Biochemist: The target is a bacterial GAF domain-containing protein: MSEIKISEHPSHEQLLAQLRALLQPGESLLTHMANMSSLLYWSLPDVNWVGFYLRDGETLHLGPFQGKPACTLIPVGNGVCGTAAREQRTMHVPDVHAFPGHIACDSASNAEVVVPVIHAGEVWGVLDVDSPIAGRFTEADVHLLEMAARLLEEHCASAAGRLFMLDKA

The starting design is a 74-residue minibinder: QSVLSKQYEIHYKAYEIYRKEYKKLYGKDPSEKVLQKFFKAVREEIKKRGPEKLFTPEEAIELYKKALEKVLKQ

This is the structural model for those sequences.
């Protein structure tokens, strides 16, 4: 079964507007992350993975994503995702395989951008975006991904912002 | 700042310098084909040096400069 592709790649401004419209108040954070992963994956050319990791203590757990199966657990401080979480800042690595000793979960990924999702001054999770093309991401791409993370953060504080709709309020 | 985070930053700054210089020289961002050749050259130089060795900022700049020169010799 072939995947249905978006036939048009929107501008970054259009994509942000689409993301903002997609994130409906009253939906769970699980739904938001799933929708964001899907829209970003299908809208950005030459991207092979988009997803979230969720922090629980000193470990990042695989959340919603698009792409091939990935690491399920990443220690805080490990790799690009763990570094972004520990240092509470965006990490942009143009070629993960250019680093001495780097071990990636998916050897097909070359470029990676990881943006922390911050809630109440703490890293709640990270948005991770990979490409098989080294150097794929520009500063404009990083800005877009940072703004996408800010949109998700707007939903983290609300009562409807719980991970699952079944949690008690 | 962790050792790994410092290495990411060192390499990114070296890459950013040469990406900006490429755009200045040619008026456009490098194509996918140019970037593939560039990062292939970077990986080769790292392998020659020893993959376990950490970089100073100066070492990374020199390595990325050498990689860019290889691409420009096409």

How does it sit?

Structural biologist: Every structure and binding outcome here is computed, not measured. On the binder's first helix, Tyr8 nestles among target residues including Val80, Val93 and Phe99, while Tyr12 and Tyr15 meet target Pro94. On the second, Leu35 rests against target Gly135, Phe39 covers target Pro94 and Ala134, and Arg43 forms a salt bridge with target Asp95.

Biochemist: What does lysine in place of the binder's Glu32 do?

Structural biologist: It is predicted to bind better. Glutamate puts a negative charge beside target Asp46, whereas lysine forms a salt bridge with it and still touches target Ile133. Turning repulsion into attraction probably explains the gain. This variant becomes the parent sequence.

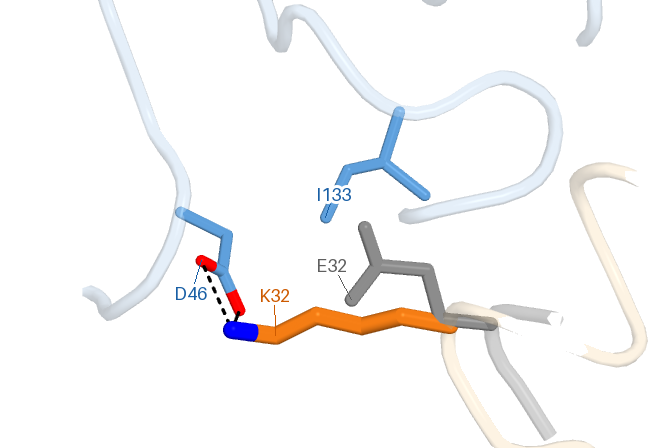
Lysine (orange) in place of Glu32 (gray), with target Asp46 and Ile133 in blue. In every panel, a dashed line is a polar contact in that particular model; the text counts only contacts that most of the models share.

Biochemist: And alanine in place of Lys32, with tyrosine in place of Leu35?

Structural biologist: Predicted affinity decreases sharply. No reliable pose emerges, so contacts cannot explain it, although alanine cannot form the salt bridge.

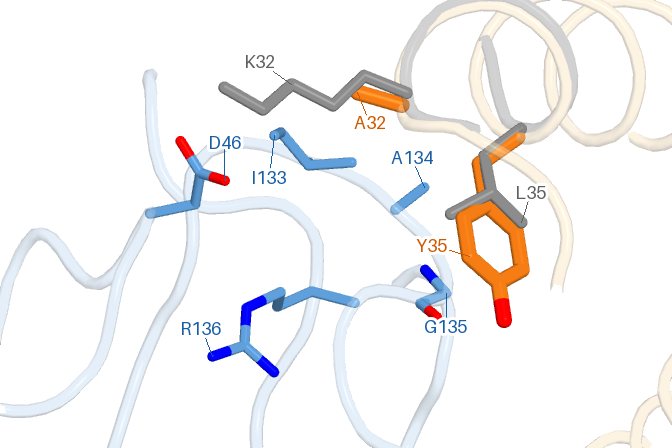
Alanine and tyrosine in place of Lys32 and Leu35, overlaid on the earlier pose near target Asp46 and Gly135.

Biochemist: What about alanine in place of Ser5 and aspartate in place of Glu16?

Structural biologist: The modelled interaction gets much stronger, and both mutations are carried forward. Ser5 hydrogen-bonds to target Glu87 and Arg89, while alanine simply rests against Glu87. Aspartate, like glutamate, sits near the negative target Glu139. Binder Tyr8 gains a hydrogen bond to the target's Val80 backbone, but others disappear, so the cause is unclear and neither mutation earns sole credit.

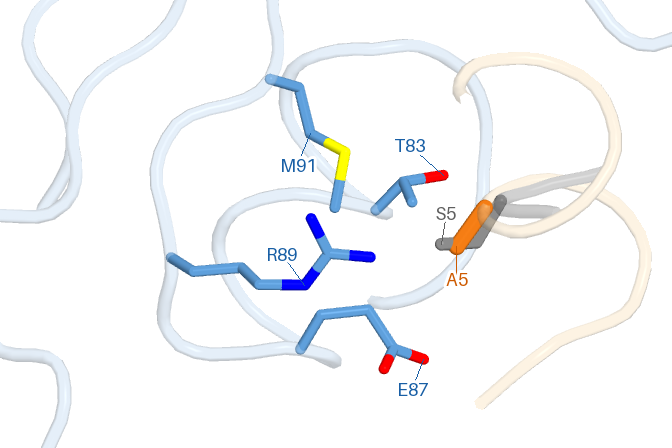
Alanine in place of Ser5, near target Glu87 and Arg89.

Biochemist: Isoleucine in place of Leu4, with arginine in place of Lys32?

Structural biologist: That variant is predicted to bind far worse. Leucine lies against target Gly79, but isoleucine only grazes target Gly77 and Thr83. Arginine preserves the salt bridge. Looser packing at position 4 may contribute, though arginine cannot be cleared.

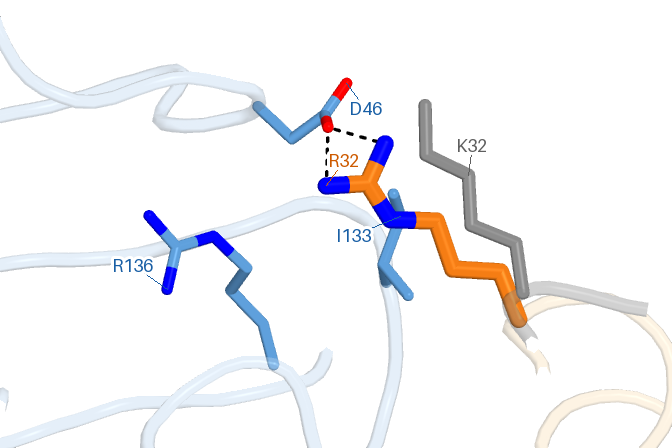
Arginine in place of Lys32, near target Asp46, Ile133 and Arg136.

Biochemist: How does lysine in place of Ala5 fare?

Structural biologist: It is expected to hurt badly. Lysine extends the contact from target Glu87 to Thr83 and Met91, but brings its positive charge near target Arg89. Repulsion or crowding plausibly outweighs the added packing.

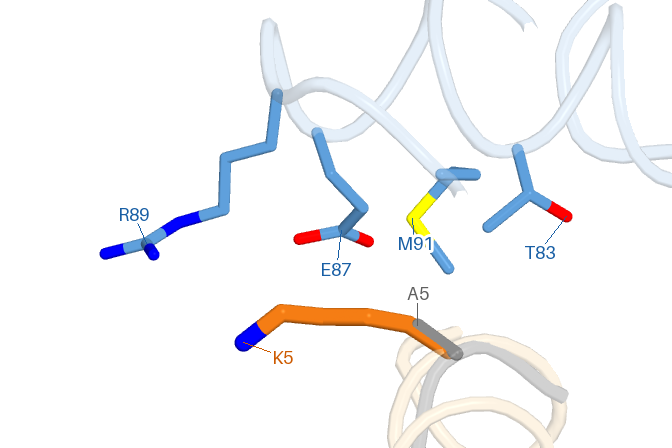
Lysine in place of Ala5, near target Glu87, Arg89 and Met91.

Biochemist: Isoleucine in place of Leu35, plus leucine in place of Ile46?

Structural biologist: The modelled interaction gets weaker. Position 35 shifts from target Gly135 to Ala134, while position 46 stays against target Ala98. Both mutations change only branching, which suggests that shape matters at one or both sites.

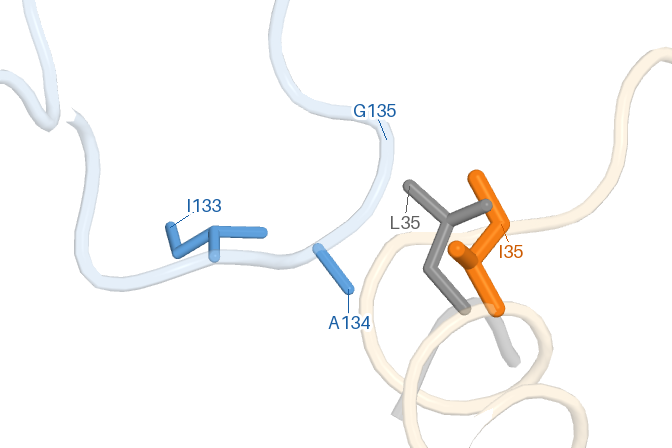
Isoleucine in place of Leu35, near target Ala134 and Gly135.

Biochemist: And methionine in place of Leu35?

Structural biologist: Predicted affinity is essentially unchanged, so the parent sequence keeps leucine. Methionine only brushes target Ala134 and Gly135, yet a flexible, nonpolar chain seems acceptable here.

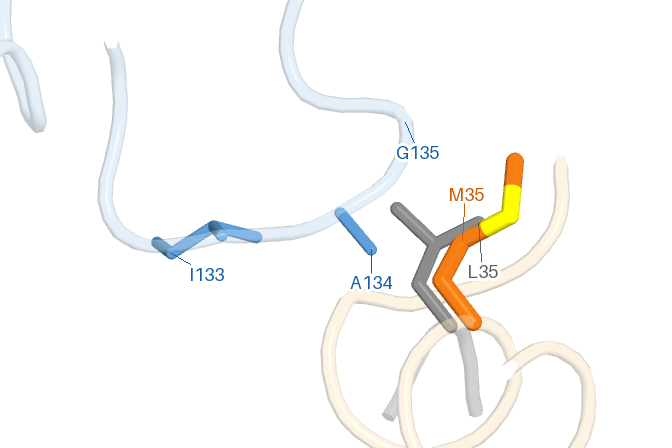
Methionine in place of Leu35, near target Ala134 and Gly135.

Biochemist: What about arginine in place of Leu35?

Structural biologist: It is predicted to bind much worse. Arginine keeps the contact with target Gly135 and adds hydrogen bonds to the backbone there and at Ala134. Perhaps these fail to repay the cost of drawing a charged group out of water.

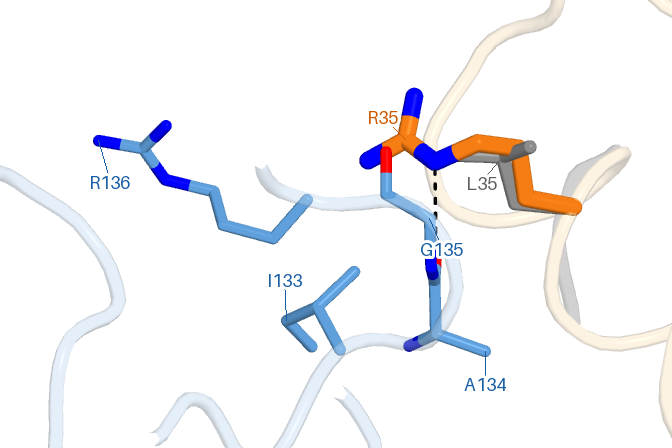
Arginine in place of Leu35, near target Ala134, Gly135 and Arg136.

Biochemist: Phenylalanine in place of Tyr8, with proline in place of Lys32?

Structural biologist: The pair is expected to hurt. Phenylalanine retains the ring's packing and reaches target Ile103, but loses the hydrogen bond to target Val80. Proline gives up the salt bridge with target Asp46 and may disturb the helix. Either could be responsible.

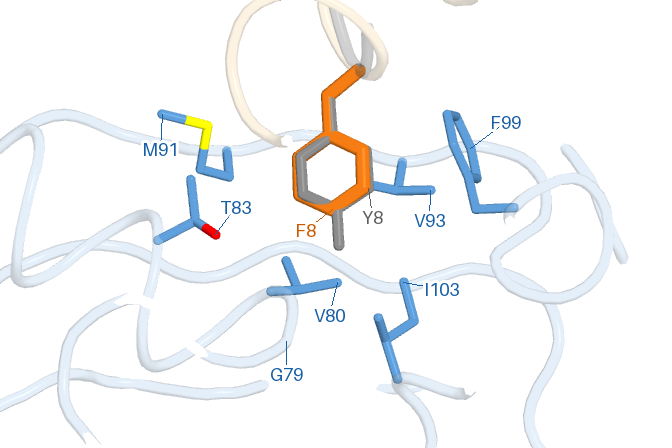
Phenylalanine in place of Tyr8, near target Val80, Phe99 and Ile103.

Biochemist: Histidine in place of Leu4 and methionine in place of Tyr8?

Structural biologist: Predicted affinity decreases steeply. Both positions lose their packing against target Gly79, and histidine merely skims the surface. Methionine occupies the hydrophobic patch without tyrosine's ring or its hydrogen bond to target Val80. The two effects cannot be separated.

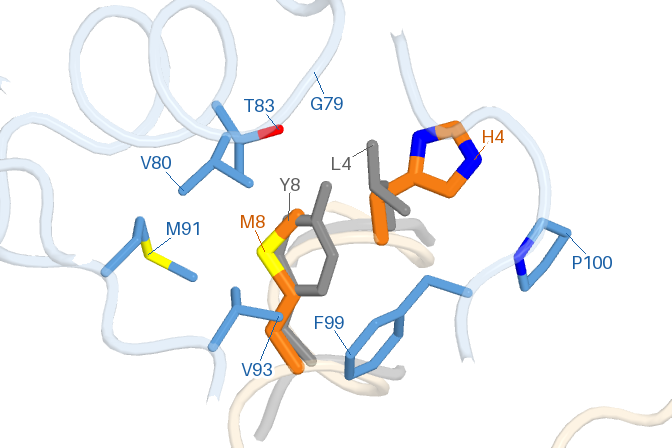
Histidine and methionine in place of Leu4 and Tyr8, near target Gly79, Val80 and Phe99.

Biochemist: What of threonine in place of Phe39, with methionine in place of Ile46?

Structural biologist: This variant is predicted to bind worse. Phenylalanine spans target Pro94, Asp95 and Ala134, whereas threonine reaches only Ala134. Methionine still meets target Ala98, so the missing ring is the likelier cause, though it is not isolated.

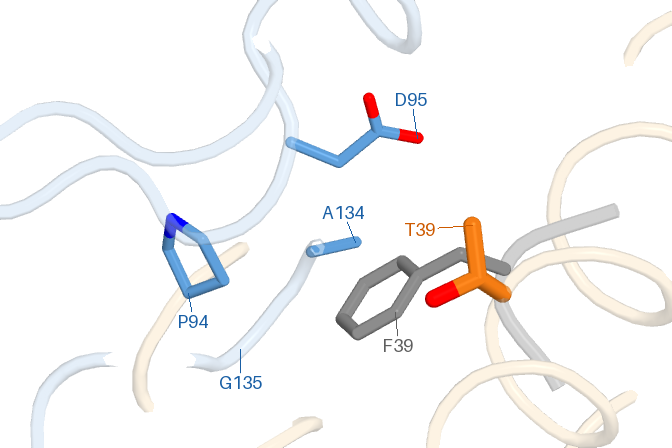
Threonine in place of Phe39, near target Pro94, Asp95 and Ala134.

Biochemist: Methionine in place of Leu4 and alanine in place of Tyr12?

Structural biologist: Predicted affinity increases, and both mutations join the parent sequence. Position 4 moves from target Gly79 to Phe99, while alanine keeps target His92 and lets go of Pro94. Binder Ala5 and Tyr8 now reach target Met91, and binder Tyr15 hydrogen-bonds to the target's Gly135 backbone, although Tyr8 loses its bond to target Val80. The helix may settle differently, but the credit belongs to the pair.

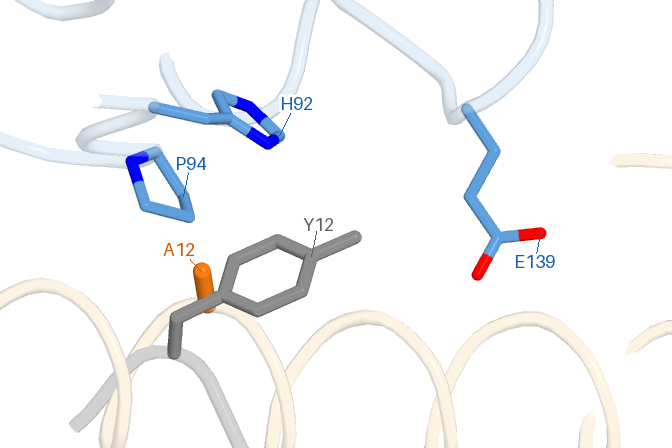
Alanine in place of Tyr12, near target His92 and Pro94.

Biochemist: Leucine in place of Ala5, with histidine in place of Tyr15?

Structural biologist: The modelled interaction gets far weaker. Leucine adds contact with target Arg89, and histidine keeps tyrosine's packing but drops the hydrogen bond to target Gly135. Binder Tyr8 also comes away from target Val80 and Thr83, possibly because bulk at position 5 lifts the helix.

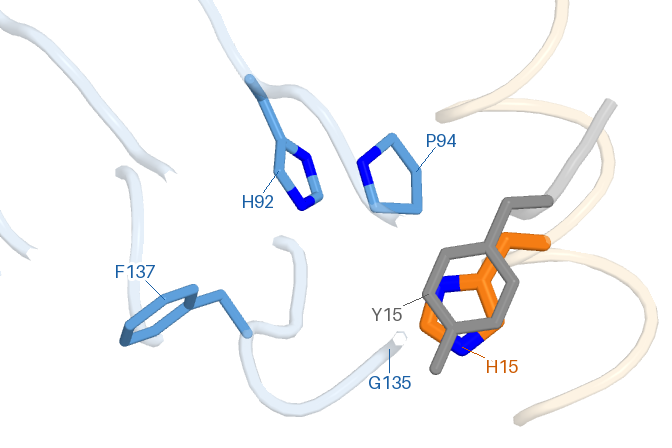
Histidine in place of Tyr15, near target Pro94 and Gly135.

Biochemist: And tyrosine in place of Leu35 on its own?

Structural biologist: It is expected to hurt greatly. Tyrosine still lies against target Gly135 and even hydrogen-bonds to its backbone, so the contacts do not explain the loss. Taken with arginine, it suggests that this site dislikes large side chains with polar ends.

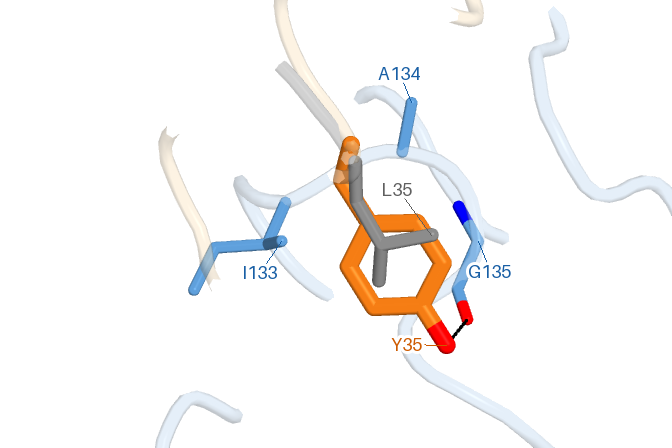
Tyrosine in place of Leu35, near target Ile133, Ala134 and Gly135.

Biochemist: Valine in place of Ala5, with serine in place of Lys32?

Structural biologist: Predicted affinity decreases a great deal. Valine keeps alanine's partners, but serine loses the salt bridge with target Asp46. Binder Met4 also leaves target Phe99, and binder Tyr8 leaves target Thr83. Lost attraction and added bulk may both contribute.

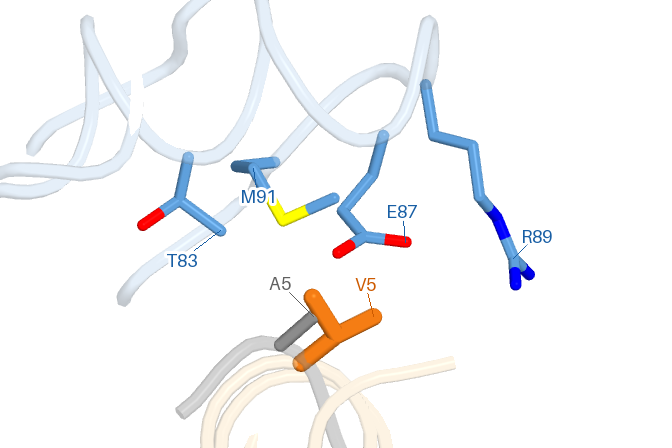
Valine in place of Ala5, near target Glu87 and Met91.

Biochemist: Phenylalanine in place of Gln7 and alanine in place of Tyr15?

Structural biologist: The variant is predicted to bind far worse. Phenylalanine settles against target Phe99, which glutamine hardly reaches, while binder Met4 loses that contact. Alanine keeps target Pro94 but loses both packing and hydrogen bonding at target Gly135. Either change could matter.

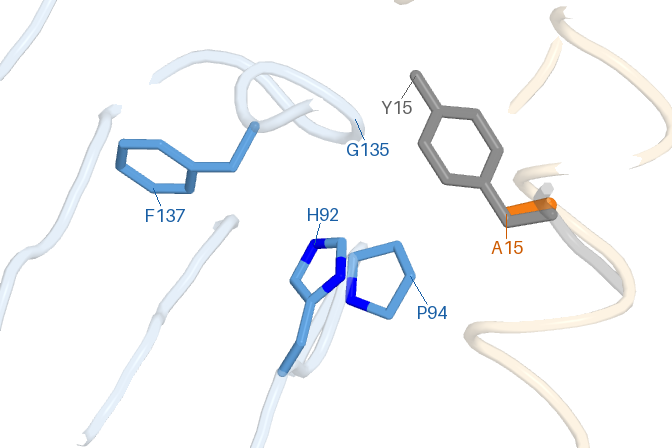
Alanine in place of Tyr15, near target Pro94 and Gly135.

Biochemist: Which design comes out best overall?

Structural biologist: The one carrying Met4, Ala5, Ala12, Asp16 and Lys32. It is predicted to bind far better than the start, with a confidently modelled interface: QSVMAKQYEIHAKAYDIYRKEYKKLYGKDPSKKVLQKFFKAVREEIKKRGPEKLFTPEEAIELYKKALEKVLKQ

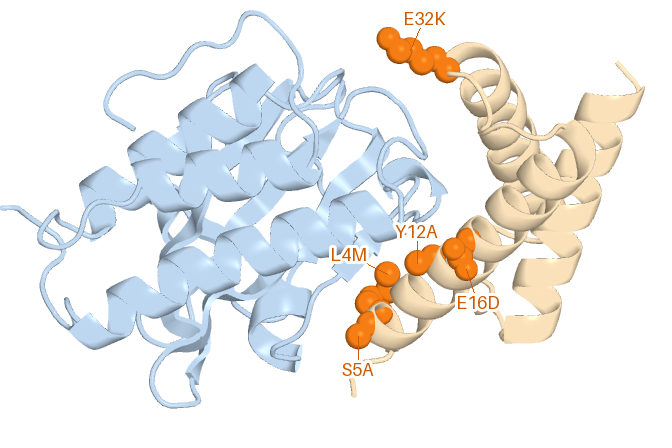
The final complex, with the target pale blue, the binder pale orange and the mutated side chains as orange spheres.

Biochemist: So what does this target want from a binder?

Structural biologist: On the first helix, the predictions favor tyrosine at 8 for the hydrophobic patch around target Val93 and Phe99, and tyrosine at 15 to reach the target's Gly135 backbone. They also favor a small alanine at 5, introduced with aspartate at 16, and methionine at 4 paired with alanine at 12. On the second helix, they favor lysine at 32 opposite target Asp46, leucine or methionine at 35, and phenylalanine at 39. Binder Arg43 pairs with target Asp95 but is never varied.

The clearest things to avoid are glutamate at 32, lysine at 5, and arginine or tyrosine at 35. Paired mutations also caution against larger nonpolar residues at 5 and against replacing the aromatic residues at 8, 15 and 39. An extra hydrogen bond alone does not ensure higher predicted affinity.